Designing a nanobody against ribosome-binding factor A

The target is ribosome-binding factor A from Fulvivirgaceae: MNESKRQQKFSKLIQKDLSEIFHKDKHGIFGSALVTIAAVKMTPDLSVARVYLSMFLDDKEKMLDKITDHKSEIRRDLGNKIAKQVRIVPDLEFYIDEIEERAARIDKIISELNIPPAEEDED

The starting binder is a nanobody: QVQLQESGGGLVQAGGSLRLSCAVSGITFSEAILYWYRQAPGKQRELVAIINSFDKTGYADSAKGRFTISRDNTKNTVYLQMDNLKPEDTAVYYCNAKELADNYWGQGTQVTVSS

The two are predicted to dock like this:
Amino acid sequence: MNESKRQQKFSKLIQKDLSEIFHKDKHGIFGSALVTIAAVKMTPDLSVARVYLSMFLDDKEKMLDKITDHKSEIRRDLGNKIAKQVRIVPDLEFYIDEIEERAARIDKIISELNIPPAEEDED
Amino acid sequence: QVQLQESGGGLVQAGGSLRLSCAVSGITFSEAILYWYRQAPGKQRELVAIINSFDKTGYADSAKGRFTISRDNTKNTVYLQMDNLKPEDTAVYYCNAKELADNYWGQGTQVTVSS
């Protein structure tokens, strides 16, 4: 579908620019914690970017709340980076990427079916 | 099209070292998030180390201070240097590359640490 290609291109743009914003961490949100954007999934109308976070720390929910509390500042920084490329800066929604559960499930399926290790999005 | 090939595993005495490598093709490696996982017999696969596209790293508690993840974007290769190995590090080690929403896994390399 044409919207699928458009969603993919916009997701890549958003993920790249948000990753740079998170790396610079100019608002001091993360400190020494490693928070990485694992995926961005746009809604079909491109109005919301769903941001899935890979976190390597003890209290992921506390960090998610902190990031969400800074959503407006993060969105403003994103807007400054992409303003010339888009008409409307998307709203941001933050989620914890469930890497451990997904990895464990894929491993079990592979053990039972004798197929190569993969996530659900294997090409 | 996408390929991940682990190497560097083997048998080593406790206290020894191994360096795992994972060569990746078919993706934009410099933008990928790279992970090492391991799975011991009878246990669930666990995350060992992560390196993101800005070279920031994270480690599981069991690996901190002994393992070092690194990447070489000119060789499209991620590494896991494992020092002071212990019998409990015995596992199949898997590299994992995440590019956007896509996940790619290697076949794994066996690491066996004898006491």
């Amino acid at each position: 579908m044409n919207e699928s290609k458009r969603q993919q291109k916009f997701s890549k743009l958003i993920q790249k620019d948000l990753s740079e914003i998170f790396h610079k961490d100019k608002h001091g949100i993360f400190g020494s914690a490693l928070v990485t954007i694992a995926a961005v999934k746009m809604t079909p109308d491109l109005s919301v970017a769903r941001v899935y976070l890979s976190m390597f720390l003890d209290d992921k929910e506390k960090m998610l709340d902190k990031i969400t509390d800074h959503k407006s500042e993060i969105r403003r920084d994103l807007g400054n980076k992409i303003a010339k490329q888009v008409r409307i800066v998307p709203d941001l929604e933050f989620y914890i990427d469930e890497i451990e559960e997904r990895a464990a499930r894929i491993d079990k399926i592979i053990s039972e079916l004798n197929i190569p290790p993969a996530e659900e999005d294997e090409d | 099209q996408v390929q991940l090939q682990e190497s560097g595993g083997g048998l080593v005495q406790a206290g020894g070292s191994l360096r795992l490598s994972c060569a990746v093709s078919g993706i934009t490696f410099s933008e990928a998030i790279l992970y090492w996982y391991r799975q011991a017999p009878g246990k669930q696969r666990e995350l060992v180390a992560i390196i993101n596209s800005f070279d920031k790293t994270g480690y599981a508690d069991s690996a901190k201070g002994r393992f070092t993840i690194s990447r070489d974007n000119t060789k499209n290769t991620v590494y896991l240097q494992m020092d002071n190995l212990k019998p409990e590090d015995t596992a199949v080690y898997y590299c994992n590359a995440k590019e956007l929403a896509d996940n790619y896994w290697g076949q794994g390399t066996q690491v066996t640490v004898s006491s």

The site spans a target helix bearing Lys12, Ser19 and His23, strands bearing Thr36, Ala38 and Ser54, loop residues Leu34, Phe56 and Asp97, and a helical stretch with Ile99 and Glu100. It mixes charged groups with nonpolar surface. Numbering runs sequentially along each chain, not by an antibody scheme, and mutations are always in the binder.

Nothing here is measured: the structures and their effects on binding are a prediction model's presumably reasonable guesses. Each candidate is built on, and compared with, the working design, meaning the best one so far.

Binder Asn52, in CDR2, hydrogen-bonds to target Thr36 and rests against it. What does Asn52Tyr do?

Prediction: The calculation strongly disfavors it, and the starting nanobody remains the working design. No reliable binding pose emerges. In these surroundings, the larger ring may be unable to replace asparagine's short polar contact.

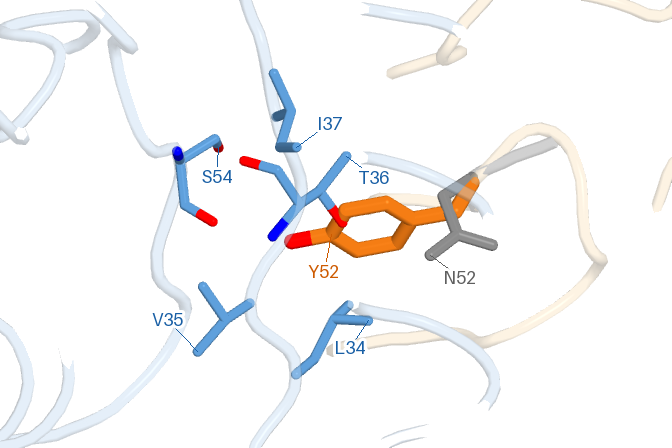
Asn52Tyr is overlaid on the earlier pose near target Thr36 and Ser54, with the old side chain gray, the new one orange and target residues blue. Throughout, dashed lines are the polar contacts of just the one model drawn; some don't hold up in repeat predictions, and the text doesn't count them.

Binder Gly58, in CDR2, grazes target Leu34 and Phe56, while Lys98, in CDR3, lies against target Ala38 and forms a salt bridge with Asp97. How do Gly58Ala and Lys98Arg fare together?

Prediction: Computed affinity rises, and both mutations enter the working design. Alanine's methyl group packs against target Leu34 and Phe56. Arginine keeps lysine's contacts and also reaches target Ile99. Either added contact could account for the gain.

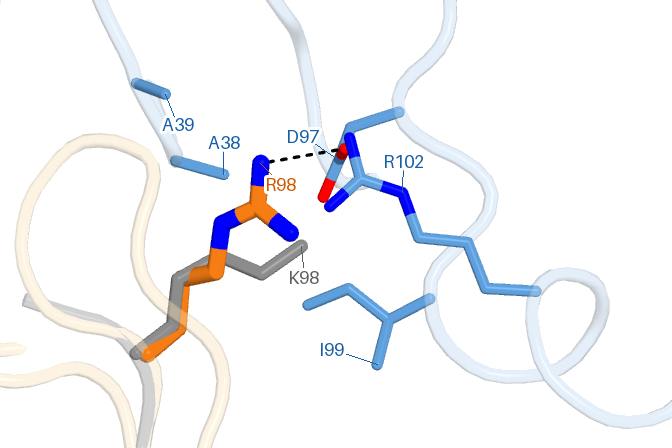
Lys98Arg is shown with target Ala38, Asp97 and Ile99.

Binder Tyr35, in CDR1, hydrogen-bonds to target Ser54, and Ala101, in CDR3, only brushes target Ala39 and Lys41. What follows from Tyr35Arg with Ala101Asp?

Prediction: The pair is heavily disfavored by the calculation, which finds no convincing pose. Charges are costly to shield from water, and these two may lack well-placed partners.

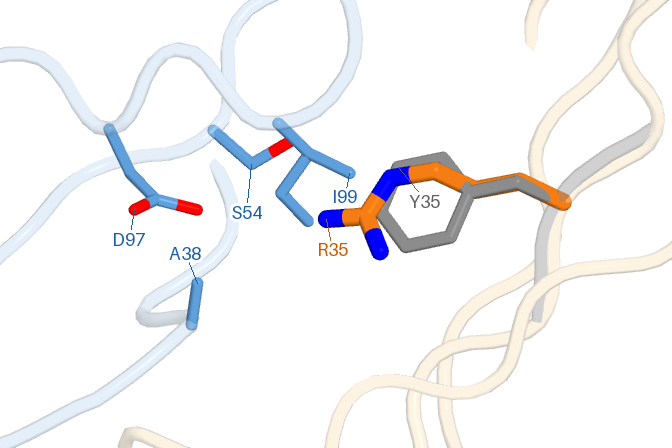
Tyr35Arg is overlaid on the earlier pose near target Ser54 and Asp97.

Binder Thr57, in CDR2, skims target Leu34, and Arg98 contacts target Ala38, Ile99 and Asp97. How does Thr57Val with Arg98Tyr compare?

Prediction: Modelled affinity falls, so neither is kept. Valine still only skims target Leu34. Tyrosine lies against target Ala38 and Arg102 but gives up Ile99 and the Asp97 salt bridge, a likely cost. A new bridge from binder Arg45 to target Asp107 does not compensate.

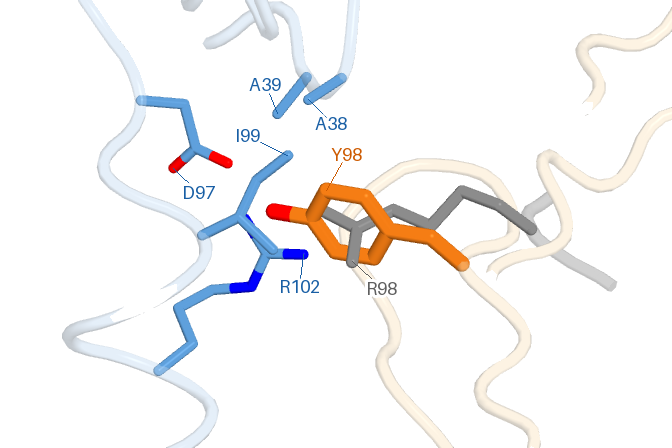
Arg98Tyr is shown with target Ala38, Asp97, Ile99 and Arg102.

Binder Tyr59, in CDR2, is in faint contact with target Phe56, and Leu100, in CDR3, leans on target Lys12. What is the effect of Tyr59Phe and Leu100Lys?

Prediction: Computed affinity is essentially unchanged, and the working design stands. Both contacts persist. Lysine's long hydrocarbon stem can presumably do the packing that leucine did.

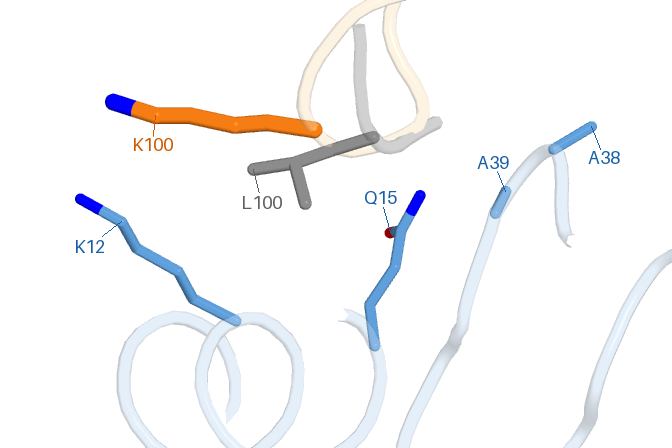
Leu100Lys is shown with target Lys12 and Gln15.

Binder Glu31, in CDR1, and Ser53, in CDR2, have no lasting target contacts, while Asn52 hydrogen-bonds to target Thr36. What happens with Glu31Ile, Asn52Tyr and Ser53Leu together?

Prediction: The calculation favors this candidate, and it becomes the working design. The binder shifts, setting Ile31 against target Lys12 and Leu53 against target Ser19. Tyr52 packs on target Thr36, Ser54, Phe56 and Glu100, hydrogen-bonding to Ser54 and Glu100. Binder Tyr35 switches its hydrogen bond from target Ser54 to Glu100, and binder Thr28 gains one to target Lys12.

Asn52Tyr was strongly disfavored alone in the starting nanobody, so its value seems to depend on the surrounding residues and the pose they allow.

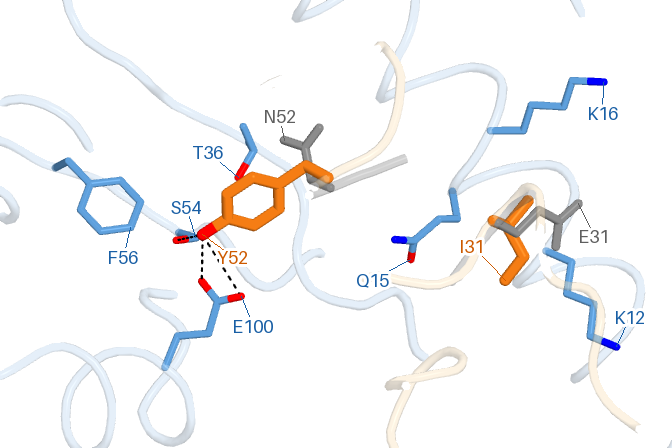
Asn52Tyr and Glu31Ile are shown with target Lys12, Thr36, Ser54, Phe56 and Glu100, the old binder overlaid on the new pose.

Binder Thr57 still grazes target Leu34, and Tyr59 now has no steady contact. What comes of Thr57Arg with Tyr59Leu?

Prediction: The calculation has no real preference, and the working design is retained. Although the pose moves, neither new side chain engages the target any more than before, suggesting that both positions are peripheral.

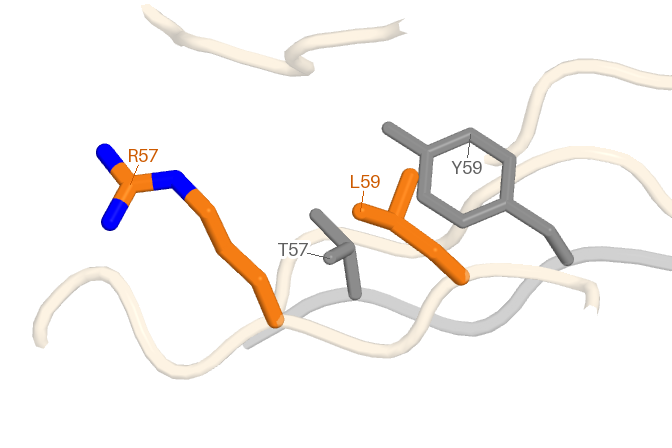
Thr57Arg and Tyr59Leu are shown, with no target residue near enough to draw.

Binder Ile31 rests on target Lys12, and Phe54, in CDR2, lies across target Ser19, Glu20 and His23. How do Ile31Thr and Phe54His perform?

Prediction: Computed affinity drops sharply, with no dependable pose, and both are discarded. Each roughly preserves shape while adding polarity, so shape alone may not suffice at one or both positions.

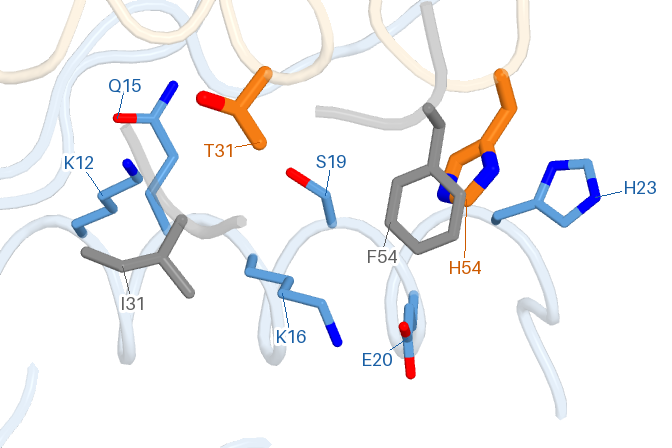
Phe54His and Ile31Thr are shown with target Lys12, Ser19, Glu20 and His23.

Binder Ile31 contacts target Lys12, and Arg98 contacts target Ala38 and Asp97. What if Ile31Glu and Arg98Lys restore the starting residues?

Prediction: This candidate is strongly disfavored by the calculation and cannot be placed with confidence. Both residues were tolerated at the start, so the shifted pose may have come to rely on Ile31, Arg98 or both.

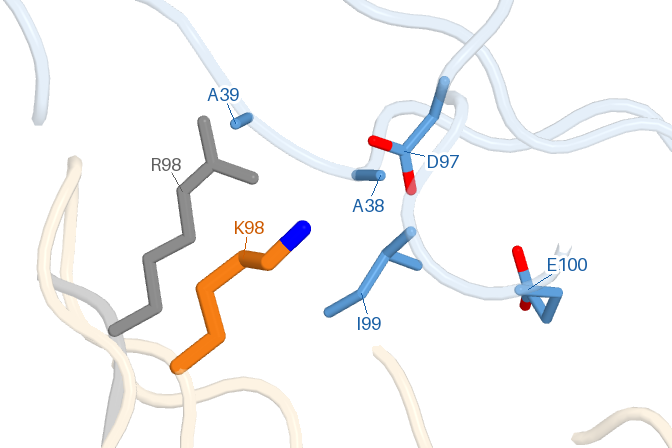
Arg98Lys is shown with target Ala38, Asp97 and Ile99.

Binder Asn103, in CDR3, just reaches target Ile99. What does Asn103Phe change?

Prediction: Modelled affinity rises, and Phe103 joins the working design. The ring packs against target Ile99, while the pose adjusts and binder Leu100 leaves target Gln15. Covering a hydrophobic side chain with a nonpolar ring is the likely benefit.

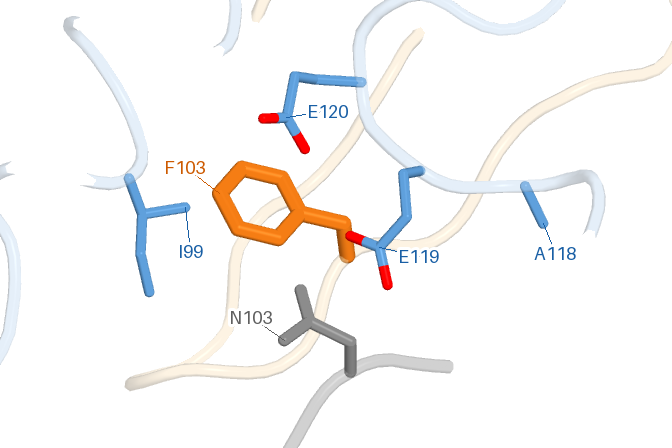
Asn103Phe is shown with target Ile99 and Glu119.

Binder Tyr35 packs against and hydrogen-bonds to target Glu100, Leu100 rests on target Ser11 and Lys12, and Phe103 covers target Ile99. Where do Tyr35Phe, Leu100Glu and Phe103Tyr lead?

Prediction: They lead to a large fall in computed affinity and are set aside. Without the hydroxyl, Phe35 hardly meets target Glu100. The binder's new Glu100 trades leucine's packing for a salt bridge to target Lys41, while Tyr103 stays on target Ile99. The pose shifts, and binder Tyr52 loses target Ser54. The lost hydrogen bonds and packing plausibly outweigh the new bridge.

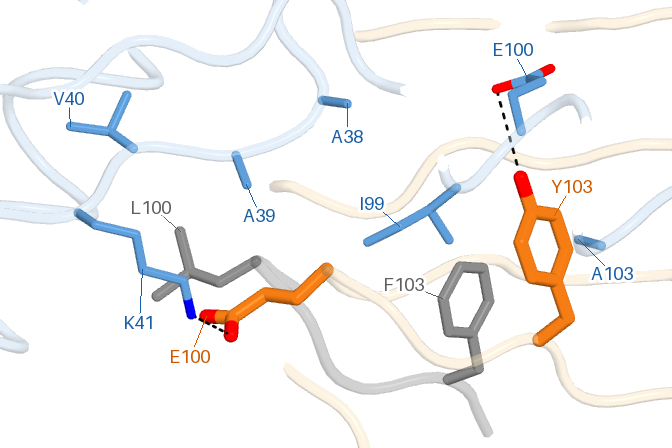
Leu100Glu and Phe103Tyr are shown with target Lys41 and Ile99.

Binder Phe54 sits on target Ser19, Glu20 and His23. How does Phe54Arg fare?

Prediction: The calculation disfavors it by a wide margin and yields no credible pose. Although arginine could in principle pair with target Glu20, this stretch of helix apparently prefers a flat, nonpolar ring.

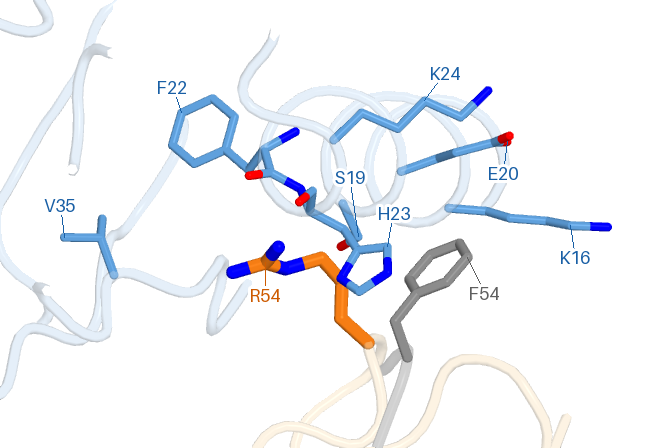
Phe54Arg is overlaid on the earlier pose near target Ser19, Glu20 and His23.

Binder Tyr35 both packs on and hydrogen-bonds to target Glu100. What does Tyr35His do?

Prediction: Expected affinity falls, so tyrosine stays. Histidine keeps the hydrogen bond in a shifted pose but loses the packing. Tyrosine's longer reach and larger ring probably let it provide both.

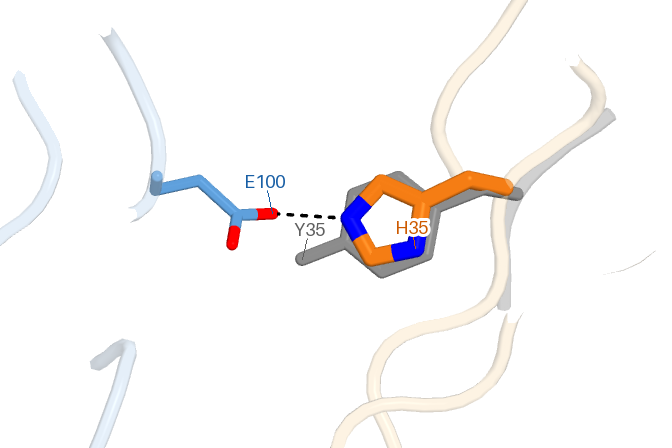
Tyr35His is shown with target Glu100.

Binder Tyr52 packs on target Thr36, Ser54 and Phe56 and hydrogen-bonds to Ser54 and Glu100, while binder Phe54 covers target Ser19, Glu20 and His23. What results from Tyr52His with Phe54Tyr?

Prediction: The pair is disfavored by the calculation and is not kept. Tyr54 retains phenylalanine's contacts, though the pose shifts. His52 hydrogen-bonds to target Thr36 and Glu100 but loses Ser54 and Phe56, making the smaller ring the likelier cause.

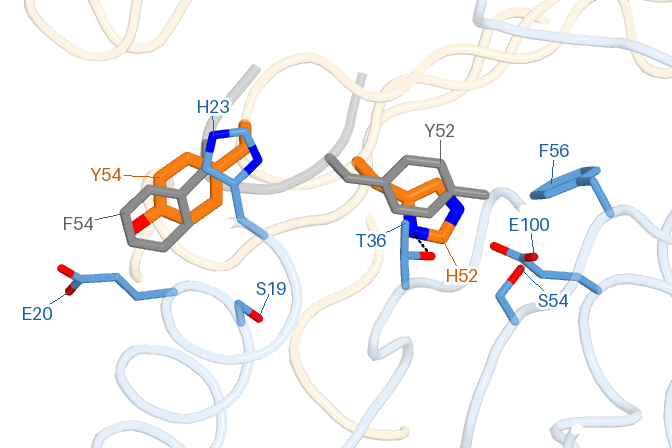
Tyr52His and Phe54Tyr are shown with target Ser19, His23, Thr36, Ser54 and Glu100.

Binder Tyr35 engages target Glu100, Ile50 in CDR2 brushes target Phe56 and Glu100, and Tyr104 in CDR3 has no steady contact. How do Tyr35Trp, Ile50Arg and Tyr104Arg compare?

Prediction: Computed affinity falls steeply, leaving the working design in place. Arg50 packs on target Phe56 and forms a salt bridge with Glu100, but neither Trp35 nor Arg104 holds a contact, and binder Tyr52 loses its packing on target Ser54. The bulkier residues may disturb the tyrosine arrangement around target Glu100.

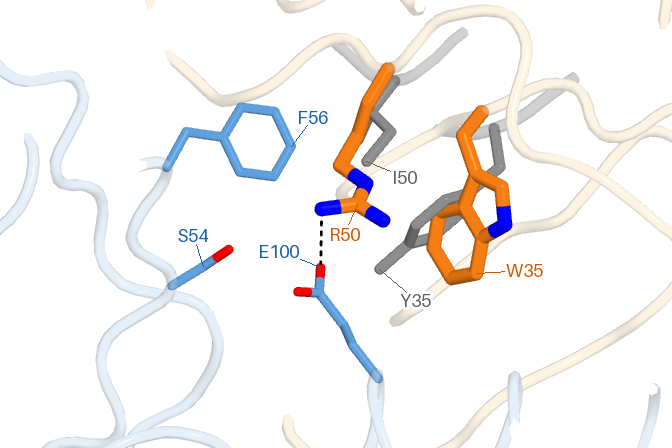
Ile50Arg and Tyr35Trp are shown with target Ser54, Phe56 and Glu100.

Binder Glu99, in CDR3, lies along target Lys12 and forms a salt bridge with it. What is the effect of Glu99Asp?

Prediction: Modelled affinity declines, and glutamate is retained. Aspartate preserves the bridge but not the packing, suggesting that glutamate's extra methylene matters even when the charge is the same.

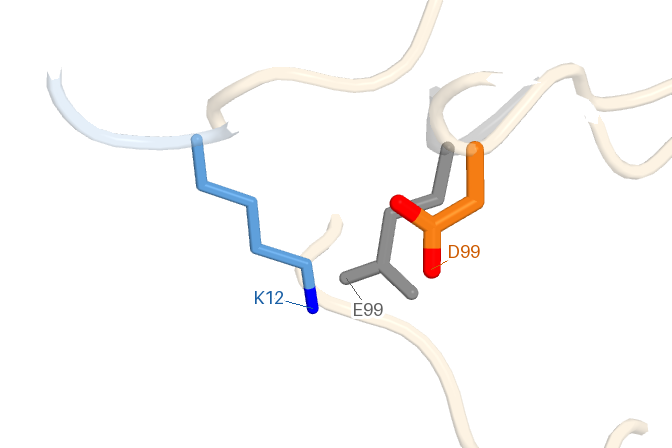
Glu99Asp is shown with target Lys12.

Binder Ile31 now rests on target Lys12 and Lys16, and Leu53 on target Ser19. What happens with Ile31Lys and Leu53Gln?

Prediction: The calculation strongly disfavors the pair and settles on no pose. Lys31 would bring positive charge beside the target's lysines, and Gln53 would make a nonpolar contact polar. Either could be responsible.

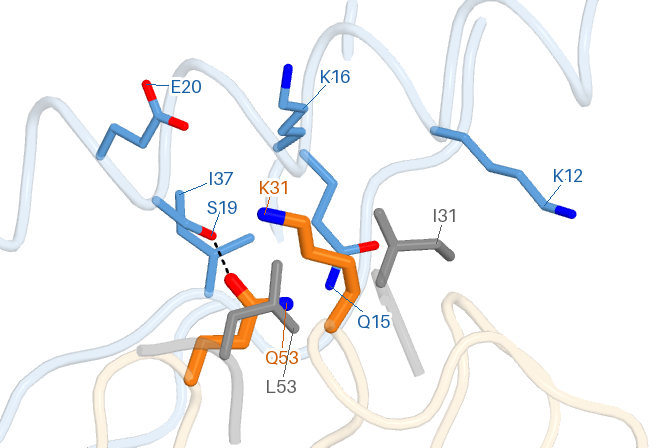
Leu53Gln and Ile31Lys are shown with target Lys12, Lys16 and Ser19.

Binder Ile31 touches target Lys12 and Lys16, Arg98 touches target Ala38 and Asp97, and Phe103 touches target Ile99. How do Ile31Val, Arg98Lys and Phe103Leu fare?

Prediction: Computed affinity is much lower, and none is adopted. In a shifted pose, Val31 keeps only target Lys12, Lys98 keeps only the Asp97 bridge, and Leu103 loses target Ile99. Each substitution is chemically mild but smaller, and the packing losses probably add up.

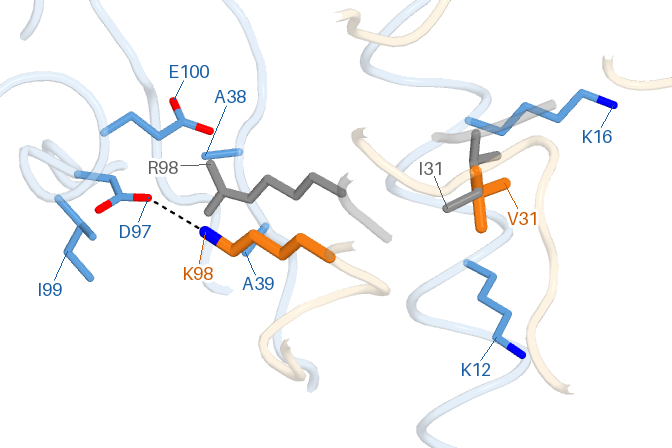
Arg98Lys and Ile31Val are shown with target Lys12, Lys16, Ala38 and Asp97.

Binder Ile31 packs on target Lys12 and Lys16, Phe54 on target Ser19, Glu20 and His23, and Phe103 on target Ile99. What follows from Ile31Glu, Phe54Asn and Phe103Gln?

Prediction: This candidate is heavily disfavored by the calculation, with no trustworthy pose. Turning these hydrophobic residues polar probably removes too much packing, though their separate effects are unknown.

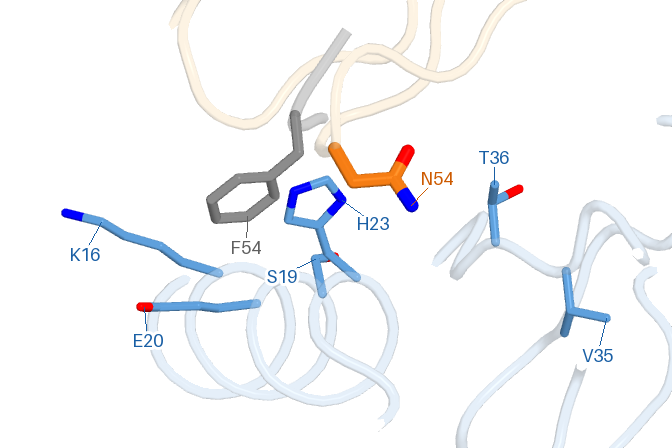
Phe54Asn is overlaid on the earlier pose near target Ser19, Glu20 and His23.

The best design overall carries Glu31Ile, Asn52Tyr, Ser53Leu, Gly58Ala, Lys98Arg and Asn103Phe. Its predicted affinity is far above the starting nanobody's, although the modelled interface is only moderately confident.

Its sequence is: QVQLQESGGGLVQAGGSLRLSCAVSGITFSIAILYWYRQAPGKQRELVAIIYLFDKTAYADSAKGRFTISRDNTKNTVYLQMDNLKPEDTAVYYCNARELADFYWGQGTQVTVSS

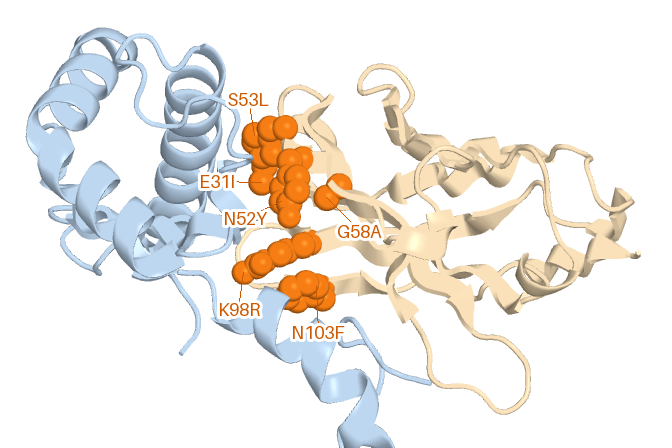
The final complex is shown with the target pale blue, the binder pale orange and the changed side chains as orange spheres.

Along the target helix from Lys12 to His23, the predictions favor nonpolar packing despite the many charges: binder Ile31 against the lysines, Leu53 against Ser19, and the ring of Phe54 across Ser19, Glu20 and His23. Around target Ser54 and Glu100, they favor binder tyrosines at 35 and 52, which combine packing with hydrogen bonds, though Tyr52 was favored only alongside other mutations. Target Ile99 suits a ring at binder position 103, and the favored design sets binder Ala58 against target Phe56.

The preferred salt bridges come from side chains that also pack, binder Arg98 with target Asp97 and binder Glu99 with target Lys12. Binder positions 57 and 59 appear tolerant. The predictions argue against shortening the packing side chains, making positions 31 or 54 strongly polar, replacing Tyr35, or giving up a close fit to gain a charge pair.